# Substitutions in a nanobody directed at an ABC transporter ATP-binding protein

The starting design was a nanobody (VHH) of 125 residues with no well-defined position on its target, the ATP-binding protein of an ABC transporter from Eubacteriales. All structures and effects on binding were computed rather than measured, each outcome reflecting how favorably a predicted interface was judged.

Target sequence: MIELEKIEKIYNAGKATETHALKDINLRIEEGDMVAITGPSGSGKSTLLHIIAGIDSPSSGEYRFCGKLVSDMSDKERCRIRNQKIGMIMQDFGLLGNDTVLRNVCLPEVIGGRYNRKFENKAKEILSAVGLSGLEQKKTNQLSGGQRQRVAIARALAMDAKIIIADEPTGALDSENTDSLMDLLLELNRQGITIIIVSHDPKVAMRCPIRYRIEDGRIE

Starting nanobody: QVQLVESGGGSVQAGGSLRLSCAASGNTRSIRAMGWFRQGPGKEREGVASIWVIFGNTYYTDSVKGRFTISQDNAKNTIYLQMNSLKPEDTAMYFCAGSLSLGEDSFDPDEYDYWGRGTQVTVSS

Here is the predicted structure of the unmutated complex.
Amino acid sequence: MIELEKIEKIYNAGKATETHALKDINLRIEEGDMVAITGPSGSGKSTLLHIIAGIDSPSSGEYRFCGKLVSDMSDKERCRIRNQKIGMIMQDFGLLGNDTVLRNVCLPEVIGGRYNRKFENKAKEILSAVGLSGLEQKKTNQLSGGQRQRVAIARALAMDAKIIIADEPTGALDSENTDSLMDLLLELNRQGITIIIVSHDPKVAMRCPIRYRIEDGRIE
Amino acid sequence: QVQLVESGGGSVQAGGSLRLSCAASGNTRSIRAMGWFRQGPGKEREGVASIWVIFGNTYYTDSVKGRFTISQDNAKNTIYLQMNSLKPEDTAMYFCAGSLSLGEDSFDPDEYDYWGRGTQVTVSS
């Protein structure tokens, strides 16, 4: 599913502020894997996630997504990976706080001009499945942190995301809500969703069967 | 590649019951939804029942509600169709289908990526 070979990431190349964020990264993530990426602040965890998510490009090396070299893809193909095939779950939720739960879940289709009643019904069924039944018309700024993360997960599932990438998804949650969210992610993984979590919390990382540690831009 | 293999078809008298099975093999973790379609003599293929594998949501066409039950055994990558109170109108070739997406219309054949070869169900009056 995801193959990284000799990936390098350099910011401000050739300048005094040059930073070598990722160094010789080799990584394989298969369909259905549950993976934790750990390491100290500034180690390159988020840089690695952003490359995998298609938000940023490597400086060198090869990234293959489902067998196809990402550097050979058109801008349209990379946009599809970033916006449809990969669901991003972030510590700050990435939601429009003044919009309803349902509006946030449907937003990618509304922007794409393909929103319809069938998609709205699909979104409602998914919201029920992630434990948000009855909250469709609530504004997301009225939800708990754990409920907001479930909205972000529902949005990813509504777009048929193959991979959920979570960047510190429990960082703003208490212990009870952390356990609840991790239970949902593990259940989604058991059902076939590929999950990649960046976390500094050892308890979160230990729930993932596959764990990588990054330090100073290198996988250890 | 996913391969779907149906079994459990046969002949039964009206009012009887049959249980169809569909075993999936290959890259089955990519499957998000599965369903049953049927095609009677001289008719177009129509949806019967479907299940969202990832969440267990089930859907039925109106003509089979209350008589048919779709279920799954994820450990065996298998779905079932329990068909009770069978009618002659249920006579058809029954096909198992699988989708890489949850879909917006569970009974649109175009939303399904993989198909079995079918199993015949014949209901005599």

Residues are numbered sequentially along each chain, not by an antibody scheme. Each trial was built on and compared with the baseline, the best design up to that point.

## Trial 1: L102Q

Predicted affinity for the L102Q variant went down. The substitution put a polar amide in place of a hydrophobic side chain in the binder's CDR3, but neither version could be placed reliably on the target, so no contact explained the loss. The starting design remained the baseline.

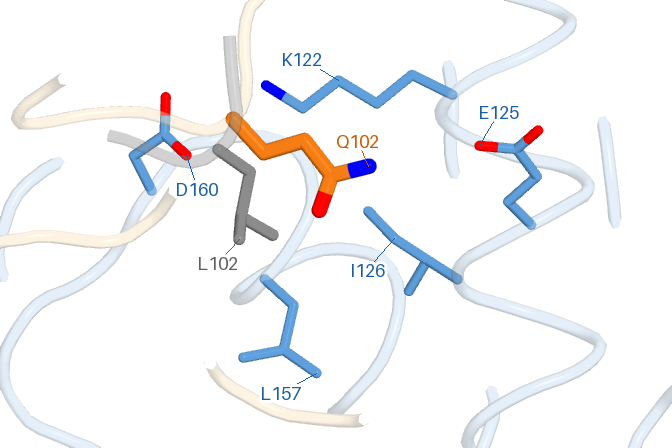
L102Q, with the old side chain in gray, the new one in orange, and target residues K122, E125, I126, L157 and D160 in blue. Only one of the repeated predictions is pictured each time, with dashes for its possible hydrogen bonds; only those that persist from model to model count as bonds in the text.

## Trial 2: G103P

The G103P substitution greatly enhanced predicted affinity and was carried forward. The nanobody now adopted a defined pose against the target helix bearing K122, E125 and I126 and the loop from D160 to K162. The proline itself only grazed target K122. Because glycine is flexible and proline restricts the backbone, the gain probably came from shaping CDR3 so that neighboring residues could engage.

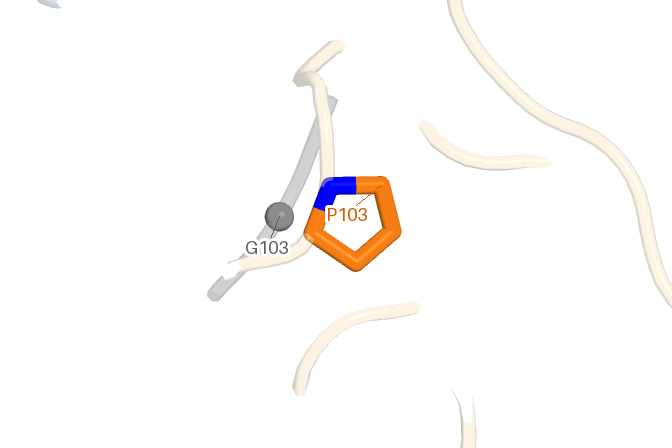
G103P in the binder, with no target residue near enough to be drawn.

## Trial 3: R32Y+N57H+E104M

When R32Y+N57H+E104M was introduced, modelled binding stayed about the same. In CDR1, Y32 kept the arginine's hydrogen bond to the backbone of target A161 and rested against D160 and K162. In CDR2, H57 preserved the hydrogen bond to target E125, while M104 in CDR3 lay against target K118 and F119 as before and also reached K122. Retention of the main contacts may explain the even result. The substitutions were not kept.

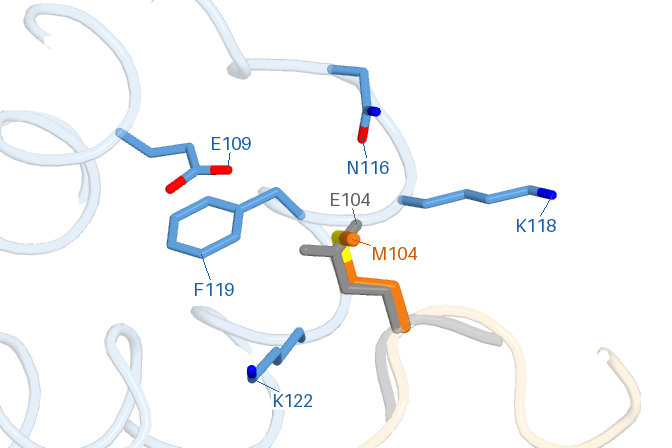
E104M beside target residues N116, K118, F119 and K122.

## Trial 4: R32A

With R32A, the computed affinity of the binder fell. Alanine lost the hydrogen bond to the backbone of target A161 and made only marginal contact with K162. Elsewhere in CDR1, N27 and R29 lost contacts with target E31 and G192, and new hydrogen bonds from CDR3 did not compensate. Position 32 seemed to need a side chain long enough to reach the target loop, as arginine and tyrosine did. R32 stayed.

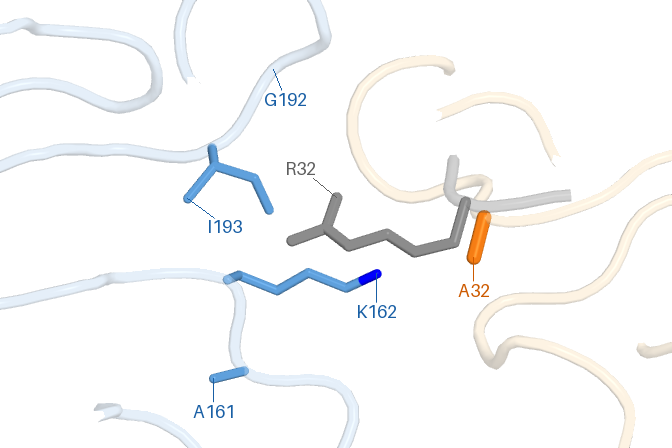
R32A with target residues A161, K162, G192 and I193.

## Trial 5: S30R+I54S+S101D

Predicted affinity for S30R+I54S+S101D dropped sharply, and the variant, which had no reliable pose, was discarded. In the baseline, binder S30 had only brushed target E31, whereas I54 and S101 had packed against target Q191 and D160, respectively. Removing the hydrophobic bulk of I54 was a plausible cause, but the three effects could not be separated.

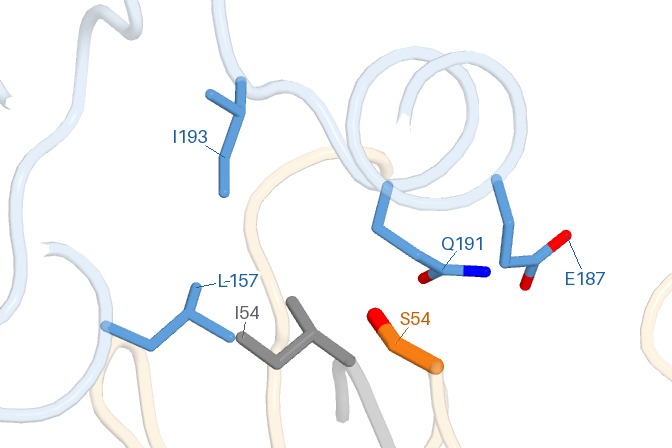
I54S with target residues L157, E187, Q191 and I193.

## Trial 6: F55Y+Y59N+L102Y

The F55Y+Y59N+L102Y substitutions greatly reduced modelled affinity and left the pose undefined. Binder F55, in CDR2, had occupied a hydrophobic patch formed by target A129, V130, L157 and L188, where an added hydroxyl might be costly to bury. Binder Y59 had formed a hydrogen bond with target E125, and L102 had rested on target I126. Any of the changes could have contributed, and none was retained.

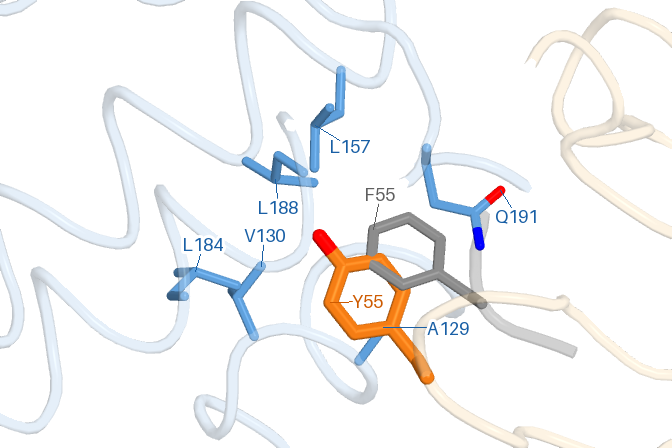
F55Y among target residues A129, V130, L157 and L188.

## Trial 7: S30N+L102D

On introduction of S30N+L102D, predicted binding weakened severely, and no dependable pose remained. Binder S30 had been peripheral, but L102 had made backbone hydrogen bonds to target K122 and D160 while its side chain met I126. Aspartate would put a negative charge beside both a hydrophobic surface and the acidic D160, making it the likelier cause. The baseline was unchanged.

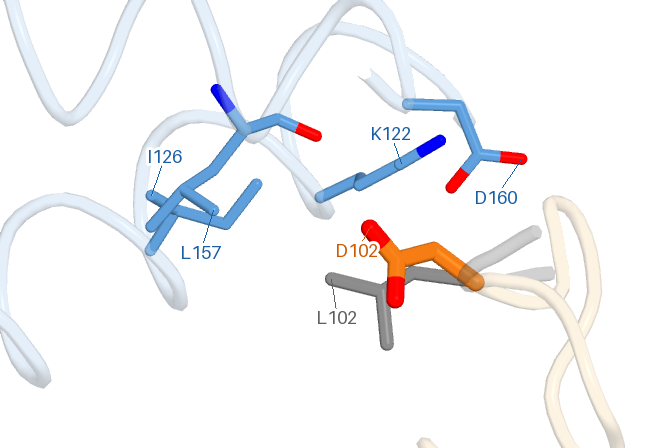
L102D with target residues K122, I126, L157 and D160.

## Trial 8: L102Y

With L102Y alone, predicted affinity fell. Tyrosine preserved the backbone hydrogen bonds to target K122 and D160, but exchanged packing on I126 for contact with L157 and Q191, including a hydrogen bond to the latter. Binder N27 also lost its bond to target E31. The ring apparently fitted less well than leucine, which was kept. Since the pose survived here, the CDR2 substitutions had probably added to the damage in trial 6.

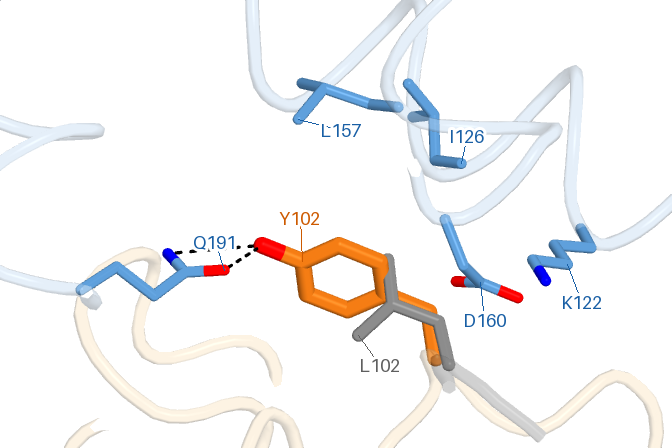
L102Y with target residues K122, I126, L157, D160 and Q191.

## Trial 9: R32H+L102Y

Computed affinity for R32H+L102Y went down steeply, and the pair was rejected. The binder could no longer be placed with confidence, so comparison with L102Y alone pointed to an added cost from R32H. Histidine, shorter than arginine or tyrosine, may have failed to reach the backbone of target A161.

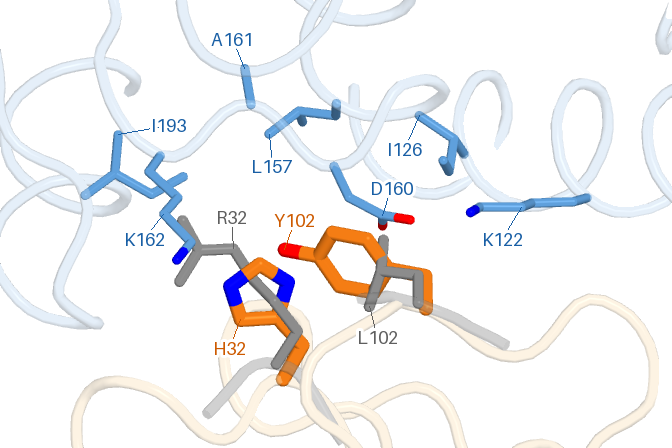
L102Y and R32H with target residues I126, L157, D160, A161 and K162.

## Trial 10: V53T+S101D+E104T

The V53T+S101D+E104T substitutions enhanced predicted affinity and entered the baseline together. Binder D101 still packed against target D160, despite their like charges, and gained a salt bridge to K162, which also formed a hydrogen bond with the backbone of binder L100. T104 maintained packing on target K118 and F119, and T53, like valine, scarcely met target Q191. Hydrogen bonds to target E31 and E125 from binder N27 and Y59 were lost. The salt bridge may have outweighed these losses, although no variant isolated it.

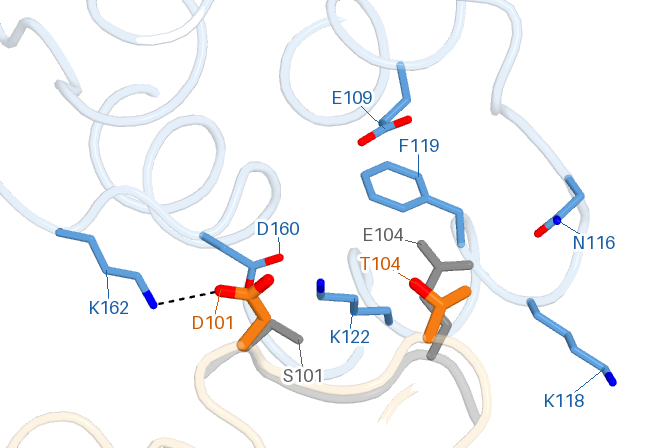
E104T and S101D with target residues K118, F119, D160 and K162.

## Trial 11: D101S+L102F+T104Y

When D101S+L102F+T104Y was introduced, modelled binding became much weaker. Serine gave up the salt bridge to target K162, and F102 kept its backbone bonds but lay against target K122 and L157 instead of I126. Y104 added contact with target K122, while binder R29 lost its hydrogen bond to the backbone of target N189. The missing salt bridge and another ring at position 102 were both plausible causes. The baseline stood.

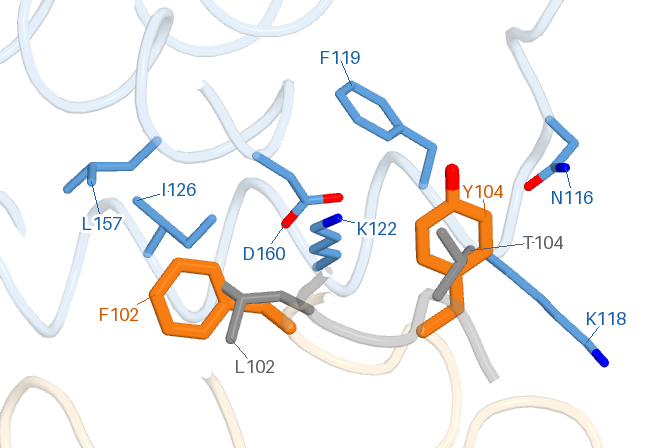
L102F and T104Y with target residues K118, F119, K122, I126 and L157.

## Trial 12: R29Y+R32Q+F55P

With R29Y+R32Q+F55P, expected affinity fell heavily and the pose became uncertain. Binder R29 and R32 had bonded to the target backbone at N189 and A161, and F55 had covered target A129, L157 and L188. Proline would offer less hydrophobic surface and might distort CDR2, but with polar and nonpolar anchors changed at once, the loss could not be assigned. The variant was set aside.

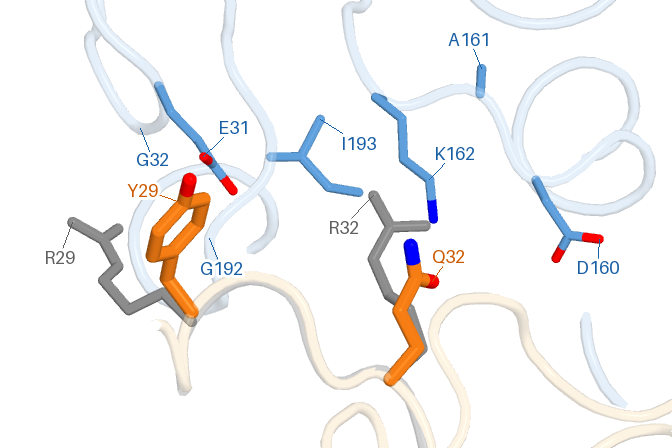
R29Y and R32Q, laid onto the earlier design's pose, with target residues E31, A161, K162 and G192.

## Trial 13: T28V+L102I

Predicted affinity for T28V+L102I dropped far below that of the baseline, which was retained. Neither threonine nor valine at CDR1 position 28 touched the target consistently. Binder I102 kept the backbone bonds to target K122 and D160 and the packing on I126, adding packing on K122. These contacts did not explain the loss.

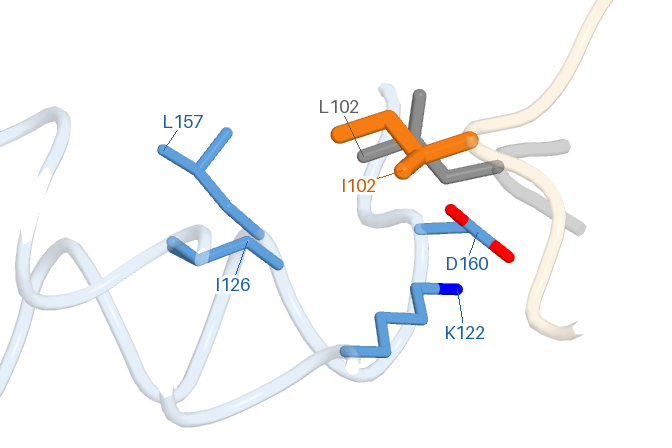
L102I with target residues K122, I126, L157 and D160.

## Trial 14: L100T+L102I

The L100T+L102I substitutions raised computed affinity and were carried forward. T100, in CDR3, kept the backbone hydrogen bond to target K162, I102 made the same contacts as in trial 13, and binder framework residue K76 gained a hydrogen bond to target Q191. The contrast between the two trials suggested that T28V was harmful, L100T helpful, or both. Isoleucine was evidently acceptable at position 102, but its own effect was not isolated.

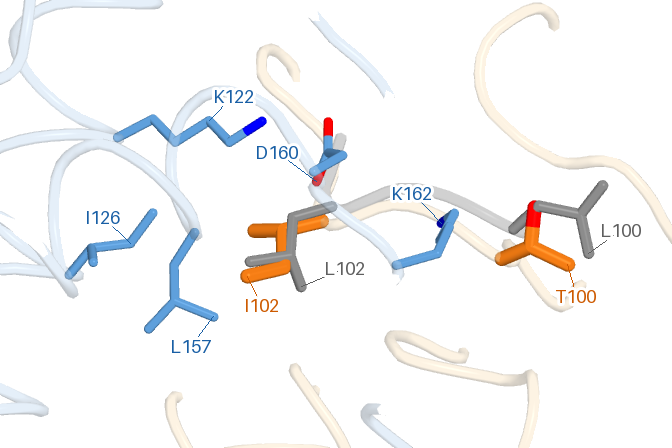
L102I and L100T with target residues K122, I126, D160 and K162.

## Trial 15: D105V

When D105V was introduced into CDR3, predicted binding weakened. Valine still lay against target K118 but could not form the aspartate's salt bridge. The bond from binder K76 to target Q191 also disappeared, and a new salt bridge between binder R32 and target D160 did not make up the difference. Charge pairing with K118 therefore appeared to matter, and D105 was kept.

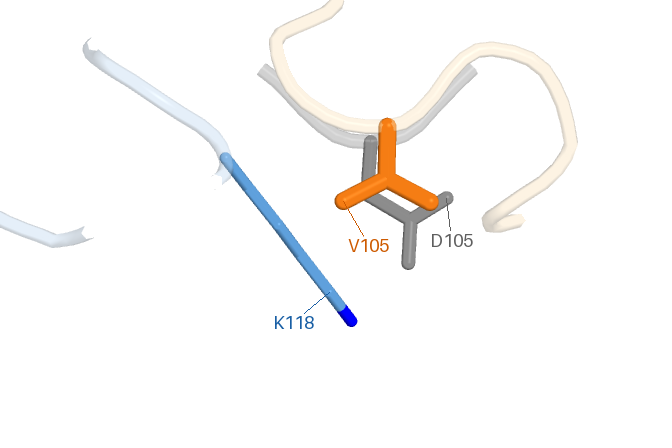
D105V beside target residue K118.

## Trial 16: I54T+I102D

With I54T+I102D, modelled affinity fell sharply and the binder had no settled position. Its I54 had packed against target Q191 and I193, and its I102 against target K122 and I126. As in trials 5 and 7, polar replacements probably removed useful hydrophobic packing, although neither was tested alone. The pair was not adopted.

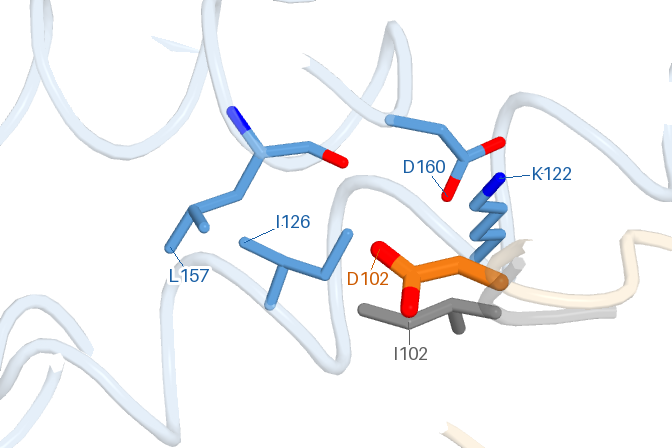
I102D, laid onto the earlier design's pose, with target residues K122, I126, L157 and D160.

## The resulting design and the target's preferences

The best design came from trial 14 and carried V53T+L100T+S101D+L102I+G103P+E104T. It was predicted to bind far better than the starting nanobody, with moderate confidence in the modelled interface.

Final nanobody: QVQLVESGGGSVQAGGSLRLSCAASGNTRSIRAMGWFRQGPGKEREGVASIWTIFGNTYYTDSVKGRFTISQDNAKNTIYLQMNSLKPEDTAMYFCAGSTDIPTDSFDPDEYDYWGRGTQVTVSS

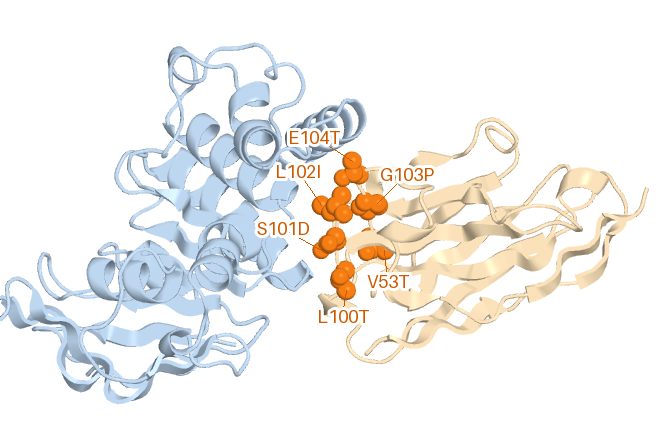
The whole final complex, with the target in pale blue, the binder in pale orange, and side chains that differ from the start as orange spheres.

The predictions favored a CDR3 with proline at 103 and an aliphatic leucine or isoleucine at 102, resting on target I126 while its backbone bonded to K122 and D160. On either side, aspartates at 101 and 105 paired with target K162 and K118, the evidence being more direct for 105. Position 104 met target K118 and F119 with every side chain tried.

In CDR2, the favored design placed hydrophobic W52 against the target helix around I126, I54 against target Q191 and I193, and F55 against target A129 and L188, with N57 hydrogen-bonding to target E125. In CDR1, the long hydrogen-bond donors R29 and R32 reached the target backbone at N189 and A161.

The predictions argued against polar or aromatic residues at binder position 102, short side chains at 32, and loss of the charge at 105. Polar replacements at 54, changes at 55 and T28V also appeared best avoided, although each was seen only in combination with other substitutions.